# A nanobody against the Lys19–His24 stretch of ZapA

The starting design was a nanobody with no reliably predicted way of sitting on its target, the cell division protein ZapA from unclassified Bdellovibrionales. All structures here were computed, and all outcomes were judged from those modelled interfaces rather than measured.

Target: MLEAAKHVHNVQVAGLSLKLRSSHNAQTVSELIKIVDEKVKDVMGANRTVSFQNALLLAALNIAEELFLLKKTATTEFDKIEERTRIILDQIEDVSATTN

Starting nanobody: QVQLQESGGGTVQPGGSLKLSCSAAPERGFIIDSMGWFRQAPGQEREFVAGIDWDDDSTYYADSVKGRFTISRDNAMNAVYLQMNSVKAEDTAVYYCAAEAGEDYFEFPVIETYWGQGTQVTVSS

Modelled complex:
């Protein structure tokens, strides 16, 4: 299969006009822009004197933190699944050994 | 990186015609997203003249040149042309080819504008 065709989108992100090349459809691009816009808005709302450049940097850090915490949560859930699987396998092995 | 080479500049009488050409040589892995023409007269800022999007061939023109200039591209080559008709003294300028391009490795690549060296167009009697 060919790589998904990338399209150019003319959009506005955090009040800036941008030309984006992306393989995502317009709905996905809009959702990504919304995440960025909300983070920039939160930073500028909390600090009315912050420069736009610093607002963008802080928004990126806030997004990076959410990604980091999400990965940590996902790792924790996988560890729980592995532990339950090990317990179940040990119970199956014990039953087999005692009945035979 | 993209290297751009303009040609076709020169002297033309008012009301005359001139055709500018620009060829692009993108480095490996670079994709051209659009190409166009800008111009700069002495003592003035560089201004947009015409542009063409590479994916759908949409064209754009400054109001000052609409109906007189036509931008086109060559499908077989990385080249764009500016057909200048009904030229006026105010069209005298250095004309620069420009390309928006970026590498195609990232989902949201860095896209930059690349410029040619410019070609002089002089409209005089």
């Amino acid at each position: 299969m060919l790589e998904a065709a990338k399209h150019v989108h003319n959009v506005q992100v955090a009040g800036l006009s941008l030309k984006l090349r992306s393989s995502h459809n317009a709905q996905t691009v809009s959702e990504l822009i919304k995440i960025v816009d909300e983070k920039v808005k939160d930073v500028m709302g909390a600090n009315r004197t912050v420069s736009f450049q610093n607002a963008l940097l802080l928004a990126a850090l806030n997004i990076a933190e959410e990604l980091f915490l999400l990965k940590k949560t996902a790792t924790t859930e996988f560890d729980k699944i592995e532990e339950r699987t090990r317990i179940i396998l040990d119970q199956i092995e014990d039953v087999s050994a005692t009945t035979n | 990186q993209v290297q751009l080479q303009e040609s076709g500049g020169g002297t033309v009488q008012p009301g005359g015609s001139l055709k500018l050409s620009c060829s692009a040589a993108p480095e490996r892995g670079f994709i051209i997203d659009s190409m166009g023409w800008f111009r700069q007269a002495p003592g003035q800022e560089r201004e947009f003249v015409a542009g063409i999007d590479w994916d759908d061939d949409s064209t754009y023109y400054a109001d000052s040149v609409k109906g007189r200039f036509t931008i086109s591209r060559d499908n077989a080559m990385n080249a764009v042309y500016l057909q200048m008709n009904s030229v006026k003294a105010e069209d005298t300028a250095v004309y620069y080819c420009a390309a928006e391009a970026g590498e195609d490795y990232f989902e949201f690549p860095v896209i930059e504008t690349y410029w040619g060296q410019g070609t002089q167009v002089t409209v005089s009697s």

Numbering is sequential along each chain and follows no antibody scheme. Each design changed the baseline, meaning the best nanobody so far.

## CDR1 and CDR3 at the target strand

The first design carried p.Asp33Trp/p.Pro109Glu, in CDR1 and CDR3, where neither original residue had assignable contacts. It was predicted to boost binding greatly and became the baseline. Trp33 lay against target Arg21, and Glu109 paired with that residue backbone to backbone. Proline lacks an amide hydrogen, so replacing it may have allowed strand pairing, although neither change was tested alone.

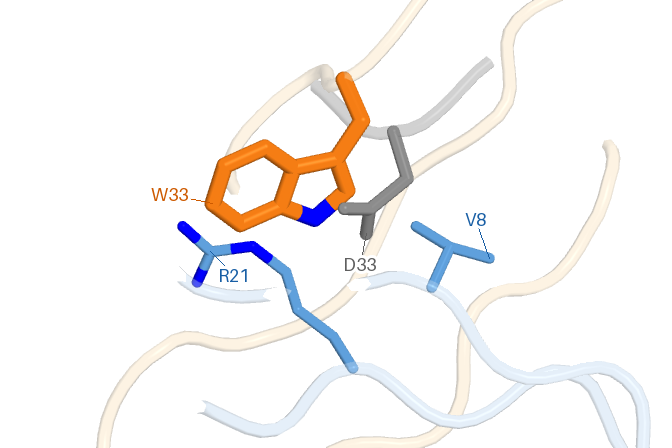
The p.Asp33Trp change, with the old side chain gray, the new one orange, and target Val8 and Arg21 blue. The close-ups each come from a single predicted structure, whose polar contacts are dashed; the text goes by what most predictions agree on, which may be fewer bonds.

Next, p.Phe108Pro/p.Glu109Pro replaced that pairing residue and a ring nestled against target Ser22, His24 and Leu32. This was expected to reduce affinity sharply. No dependable pose remained, plausibly because consecutive prolines supplied neither the ring nor a suitable backbone.

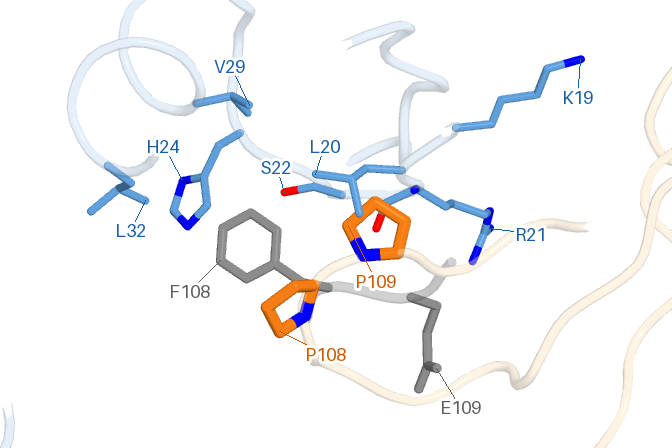
The p.Phe108Pro/p.Glu109Pro variant laid onto the baseline pose, near target Arg21, Ser22, His24 and Leu32.

Before p.Phe106Leu/p.Ile111Leu, the Phe106 backbone bonded to target Lys6, while Ile111 paired with target Lys19 and lay against it and Arg21. The changes were predicted to diminish binding. Both hydrogen bonds survived, Leu111 touched target Val8 and Arg21, and binder Glu100 gained packing against Lys19, so the contacts did not explain the loss.

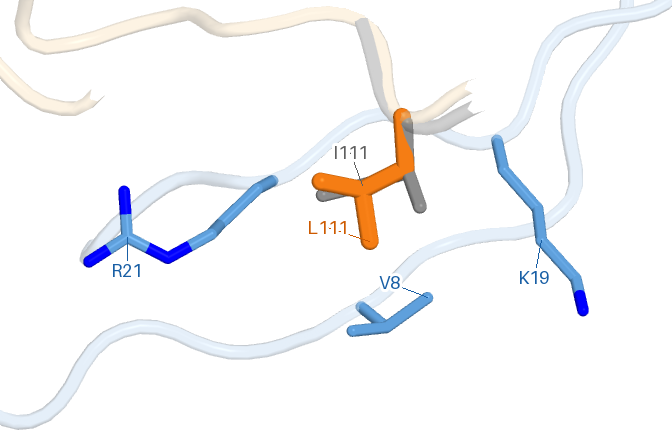
The p.Ile111Leu change beside target Val8, Lys19 and Arg21.

With p.Asp104Tyr/p.Phe106Ile/p.Phe108Tyr, two partners of target Lys6 changed, including the salt-bridging Asp104, along with the ring beside target Leu32. Predicted binding diminished steeply. The nanobody could no longer be placed with confidence, perhaps through lost charge pairing and altered packing.

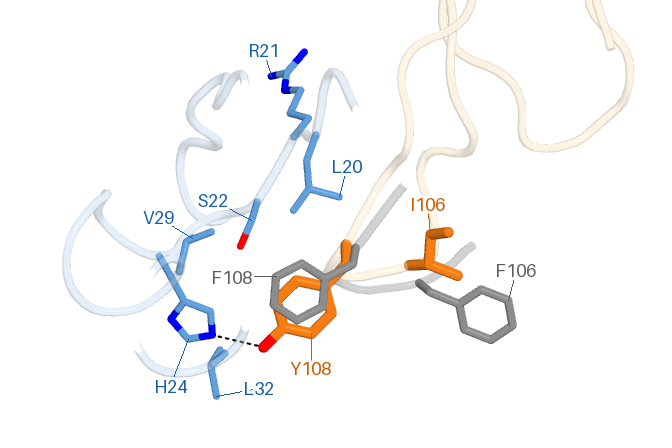
The p.Phe106Ile/p.Phe108Tyr changes with target Leu20, Ser22, His24 and Leu32.

In p.Glu107Asn/p.Glu109Asp, the first glutamate had hydrogen-bonded to target Ser22 and Ser23, and the second to the Arg21 backbone. A large reduction in affinity was expected. No trustworthy pose emerged; asparagine may have been too short to reach the serines.

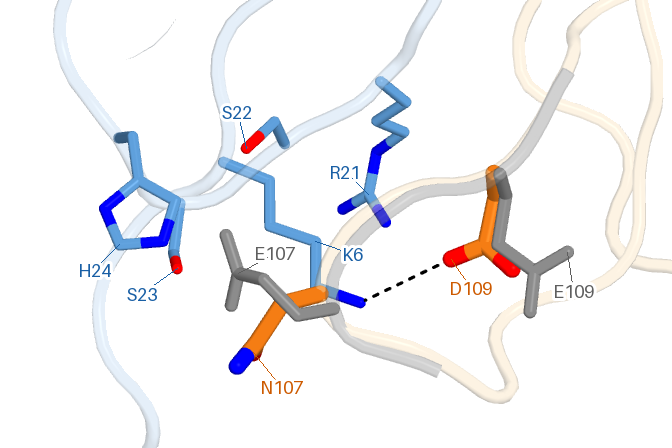
The p.Glu107Asn/p.Glu109Asp changes near target Lys6 and Arg21 through His24.

The p.Trp33Glu/p.Val110Ile design replaced the ring on target Arg21 and a valine that only grazed target Leu18, Lys19 and Leu20. It was expected to enhance affinity, and both changes were kept. Glu33 formed a salt bridge with Arg21 and touched target Val8, while Ile110 settled against Leu18. The binder's Ile31 and Glu103 backbones also bonded to Arg21, and its Glu100 packed against Lys19. Complementary charge and fuller hydrophobic contact could both have helped.

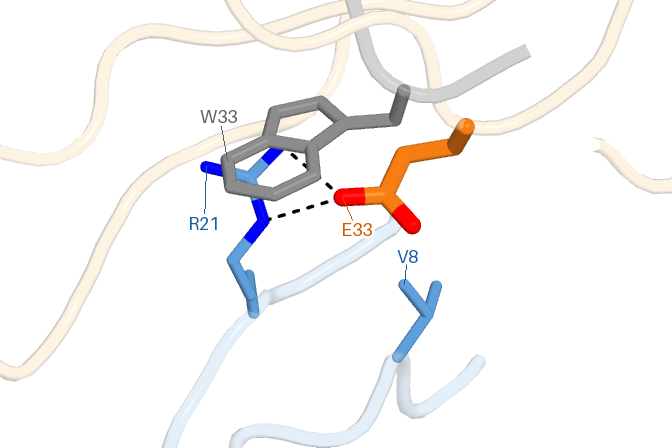
The p.Trp33Glu change beside target Val8 and Arg21.

## The target's lysines and serine loop

The changes p.Ile31Lys/p.Asp104Phe/p.Glu107Trp involved the respective partners of target Arg21, Lys6 and the Ser22–His24 segment. They were predicted to diminish binding severely. The pose became uncertain, possibly because bulky rings could not reproduce the carboxylates' polar contacts.

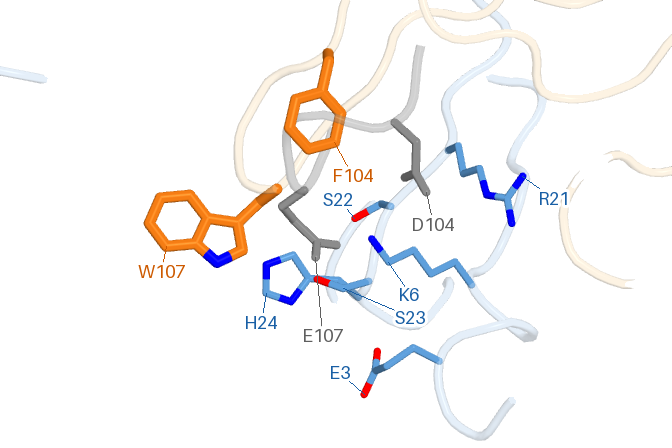
The p.Asp104Phe/p.Glu107Trp changes near target Lys6, Ser22 and Ser23.

Then p.Glu100Tyr/p.Asp104Leu/p.Glu109Pro replaced the acids bridging to target Lys19 and Lys6, and the residue paired with target Arg21. Expected affinity was greatly reduced. Like the earlier nanobodies with Pro109, this one lacked a convincing pose, though losing two salt bridges could also have mattered.

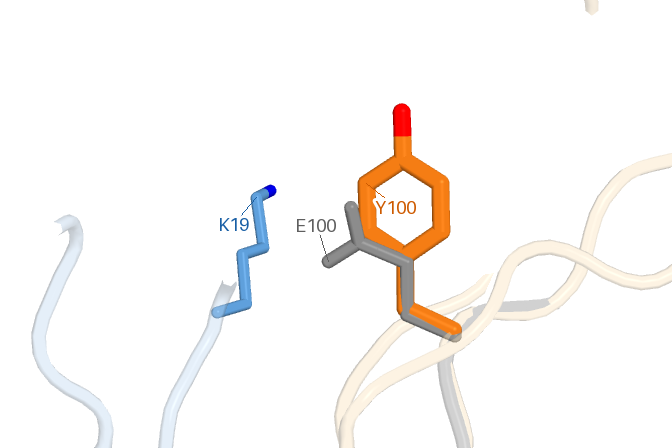
The p.Glu100Tyr change laid onto the baseline pose beside target Lys19.

In p.Glu100Pro/p.Asp104Arg/p.Glu107Lys, the outgoing acids had engaged target Lys19, Lys6 and the serines. The prediction was for much diminished binding. No placement was reliable, and the new positive charges were probably unwelcome on this basic surface.

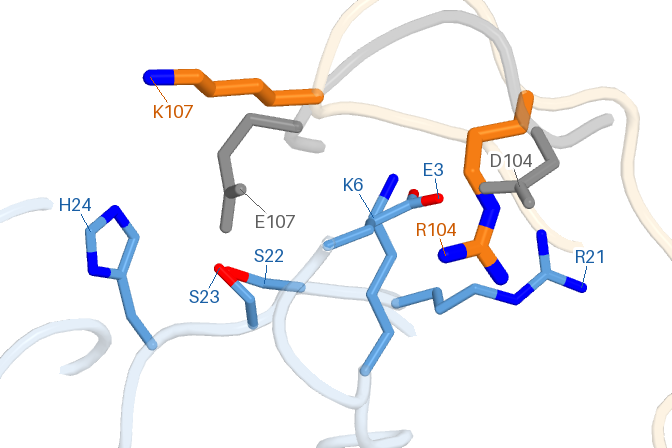
The p.Asp104Arg/p.Glu107Lys changes laid onto the baseline pose, near target Lys6, Arg21 and Ser23.

The pair p.Glu100Gln/p.Glu107Ala neutralized the partners of target Lys19 and the serines. It was expected to reduce affinity substantially. Gln100 still hydrogen-bonded to Lys19, without the salt bridge, but Ala107 merely brushed the target. Contacts with target Val8, Leu20 and Arg21 also lapsed elsewhere, suggesting that the acids helped seat the wider interface.

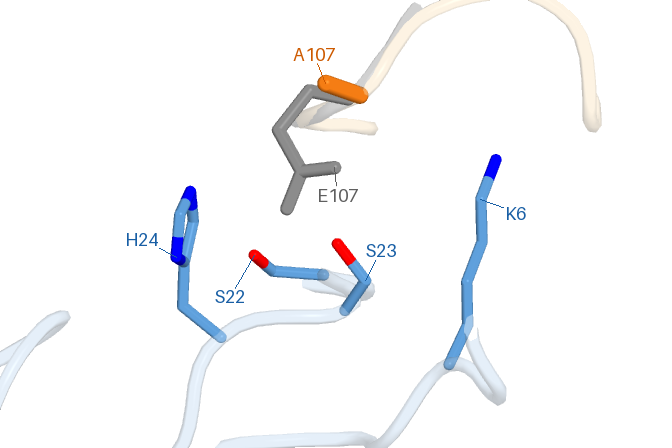
The p.Glu107Ala change beside target Ser22, Ser23 and His24.

With p.Gly102Ser/p.Glu107Thr/p.Ile111Phe, the changes fell on a glycine skimming target Arg21, the serine-binding glutamate, and an isoleucine against target Val8, Lys19 and Arg21. Binding was predicted to diminish markedly. Ser102 bonded to Arg21 and Phe111 added target Leu20, but Thr107 made only a backbone bond to target Ser22, and binder Ile31 and Phe108 lost contacts. The gains apparently could not offset the losses.

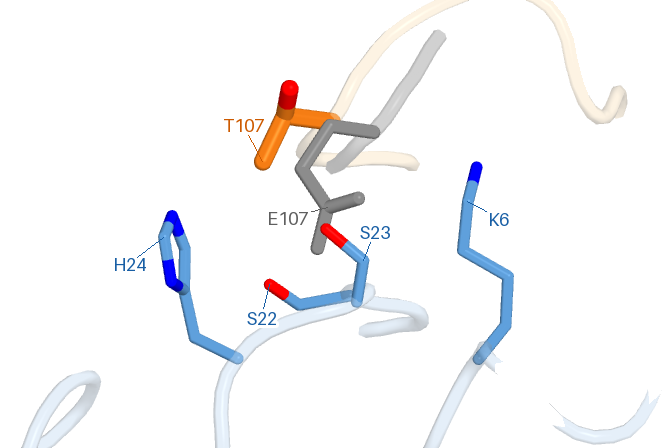
The p.Glu107Thr change facing target Ser22, Ser23 and His24.

Ahead of p.Ile31Leu/p.Phe108Tyr, the Ile31 backbone bonded to target Arg21, and Phe108 lay among target Leu20, Ser22, His24 and Leu32. This design was expected to reduce affinity. Leu31 hardly reached Arg21, while Tyr108 gained a hydrogen bond to His24 but left Leu20. A hydroxyl may fit poorly in that partly hydrophobic niche.

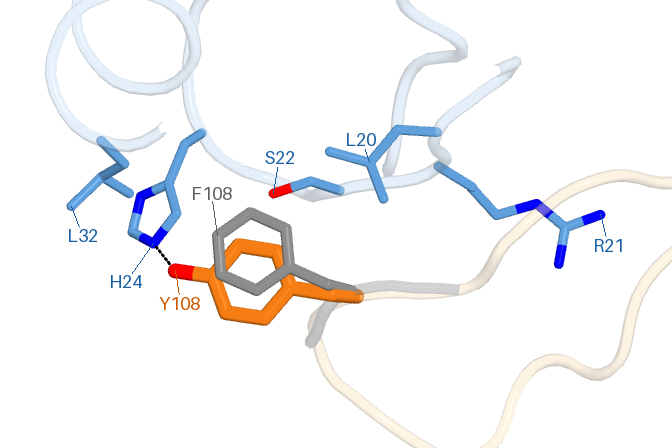
The p.Phe108Tyr change among target Leu20, Ser22, His24 and Leu32.

The p.Asp104Val/p.Glu107Ser/p.Ile110Leu design altered the partners of target Lys6, the serines and Leu18. It was predicted to diminish binding heavily. With no secure pose to inspect, the missing carboxylates were only a likely cause.

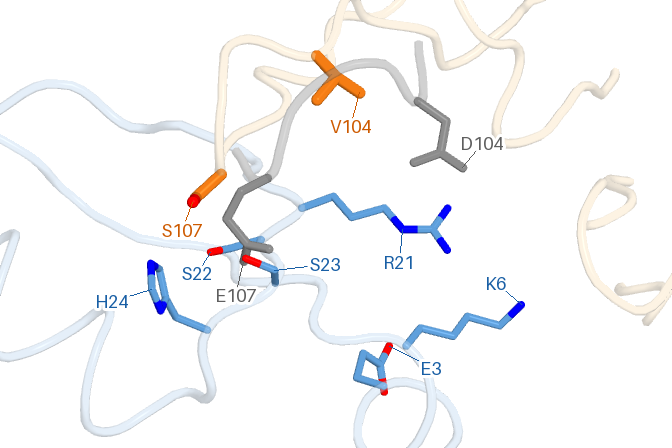
The p.Asp104Val/p.Glu107Ser changes near target Lys6, Ser22 and Ser23.

The same acids changed in p.Asp104Gly/p.Glu107Lys/p.Ile111Phe, together with the isoleucine paired to target Lys19. Affinity was expected to be far lower. The nanobody shifted, Gly104 made no lasting contact, and Lys107 touched target Ser22 and His24 but not Ser23. Phe111 reached target Leu20, yet binder Ile31, Glu33 and Glu100 all lost contacts, again consistent with the acids positioning the loop.

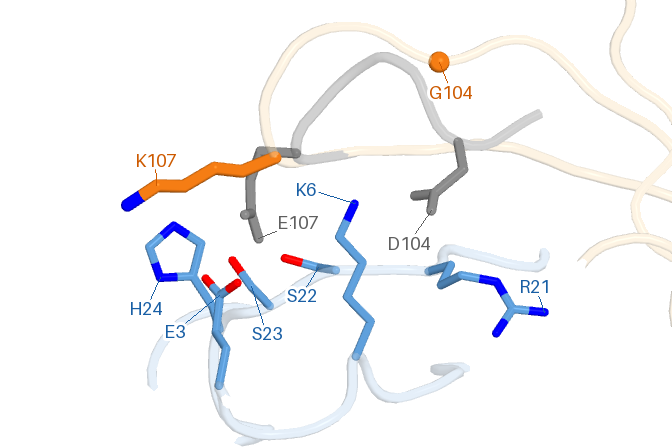
The p.Asp104Gly/p.Glu107Lys changes near target Lys6 and Ser22 through His24.

## Around target Arg21 and Leu20

In p.Glu33Asp/p.Glu103Pro/p.Glu112Asp, Glu33 had bridged to target Arg21, Glu103 had bonded to it through the backbone, and Glu112 had no consistent partner. The combination was predicted to boost binding and became the baseline. Asp33 and Pro103 preserved those contacts, and Asp112 stayed free. Arg21 gained a bond from the binder's Gly102 backbone and a salt bridge from Asp104, while binder Ile31 traded its hydrogen bond for packing. A shorter acid or a stiffer loop may have helped enclose the arginine.

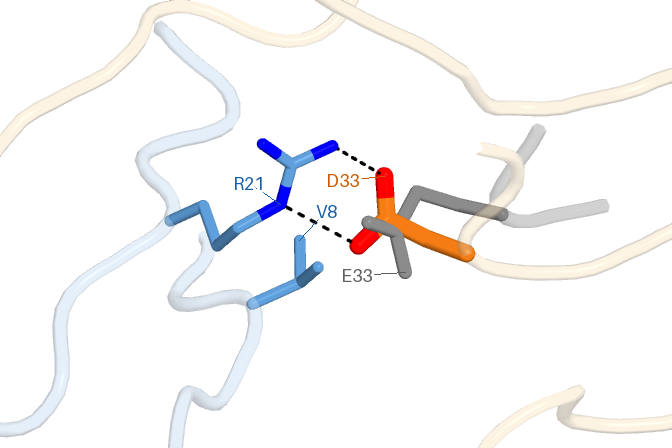
The p.Glu33Asp change beside target Val8 and Arg21.

Next, p.Asp33Val/p.Asp55Asn/p.Asp104His replaced both acids bridging to target Arg21, plus a CDR2 residue without a stable contact. Reduced affinity was expected. Val33 and His104 only skimmed the target, Asn55 stayed unengaged, and binder Gly102, Pro103 and Thr113 lost hydrogen bonds. A new salt bridge from Glu109 to target Lys6 may have cushioned the loss.

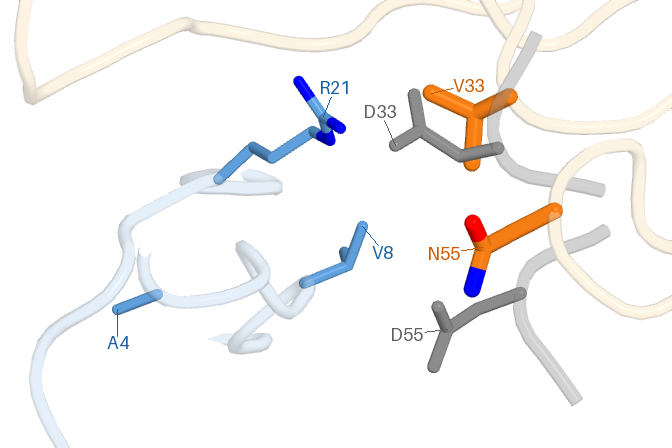
The p.Asp33Val/p.Asp55Asn changes with target Ala4, Val8 and Arg21.

All the residues replaced in p.Ile31Thr/p.Asp104Asn/p.Ile111Tyr had touched target Arg21. The design was predicted to diminish binding strongly. Thr31 disengaged, Tyr111 bonded to Arg21 but stopped packing against target Lys19, and binder Gly102 and Pro103 released Arg21. Asn104 still hydrogen-bonded to target Lys6 and Arg21, hinting that neutral bonds were poor substitutes for salt bridges.

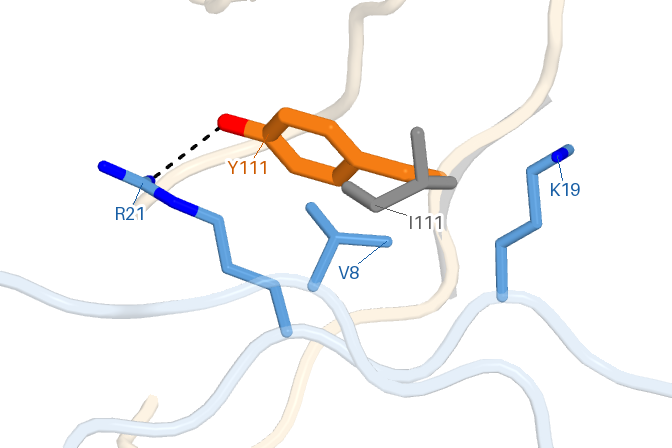
The p.Ile111Tyr change beside target Val8, Lys19 and Arg21.

With p.Pro103Trp/p.Glu107Ser/p.Thr113Met, the old residues had hydrogen-bonded to target Arg21, the serines and Lys19, respectively. A major reduction in affinity was expected. Trp103 and Met113 found no steady partners, and Ser107 held the serines only through its backbone. Binder Glu109 gained a salt bridge to Arg21, apparently too little to compensate.

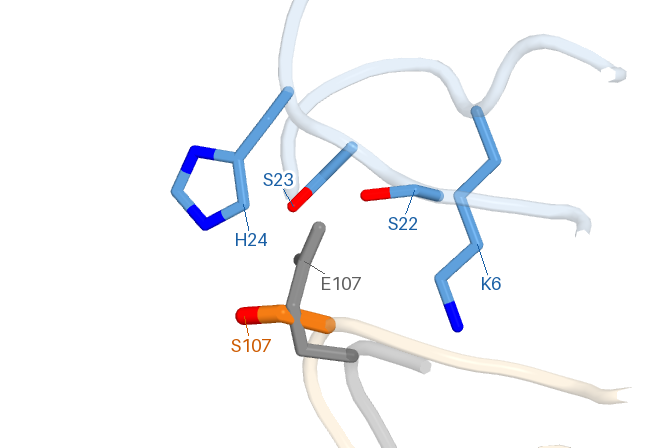
The p.Glu107Ser change facing target Ser22, Ser23 and His24.

The p.Phe108Thr/p.Ile111Phe design exchanged the ring reaching target His24 and Leu32, and the isoleucine across target Lys19 and Arg21. Predicted binding was greatly diminished. Thr108 touched target Leu20 and bonded to Ser22 but lost His24 and Leu32, probably for lack of bulk. Phe111 kept its backbone pairing with Lys19 but no longer packed against it.

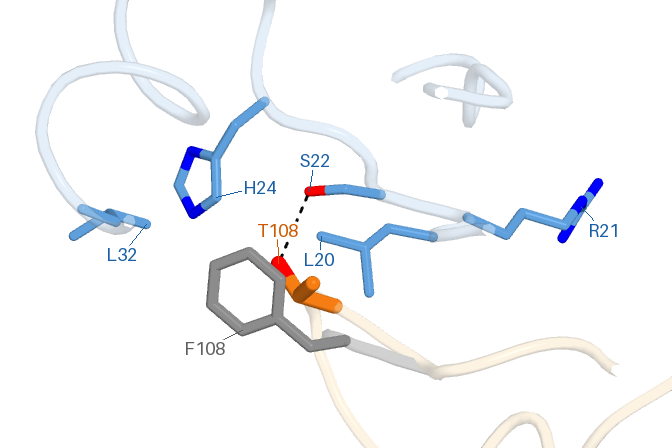
The p.Phe108Thr change among target Leu20, Ser22, His24 and Leu32.

## The whole interface

The best design overall was the baseline established by p.Glu33Asp/p.Glu103Pro/p.Glu112Asp. With Asp33 restored, it differed from the start by p.Glu103Pro/p.Pro109Glu/p.Val110Ile/p.Glu112Asp. Together these were expected to enhance affinity greatly, although confidence in the modelled interface was only moderate.

Final nanobody: QVQLQESGGGTVQPGGSLKLSCSAAPERGFIIDSMGWFRQAPGQEREFVAGIDWDDDSTYYADSVKGRFTISRDNAMNAVYLQMNSVKAEDTAVYYCAAEAGPDYFEFEIIDTYWGQGTQVTVSS

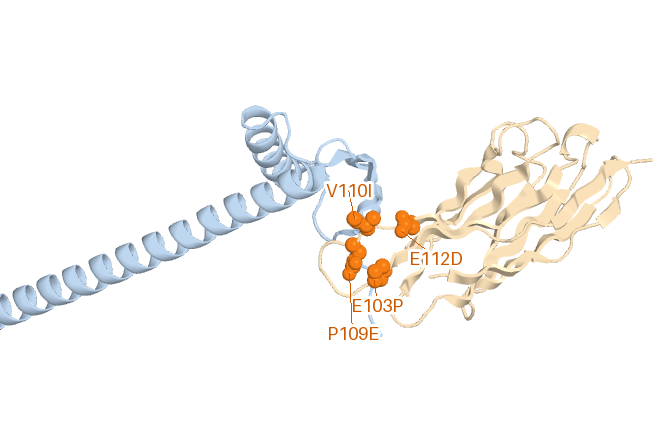
The final complex, with the target pale blue, the binder pale orange, and side chains differing from the start as orange spheres.

The predictions favored a CDR3 that paired its backbone at positions 109 and 111 with target Arg21 and Lys19. Around that pairing, they favored acids facing the target's basic residues: Asp33 at Arg21, Glu100 at Lys19, and Asp104 between Lys6 and Arg21. Glu107 supplied the reach to bond with the target serines, Phe108 filled the niche by target Leu20, His24 and Leu32, and isoleucines at 110 and 111 covered the strand.

They disfavored proline at 109, replacements for Asp104, Glu107 or Phe108, and aromatic rings at 111. Proline was tolerated at 103, outside the paired strand. Because every design combined changes, these preferences remain inferences from recurring patterns.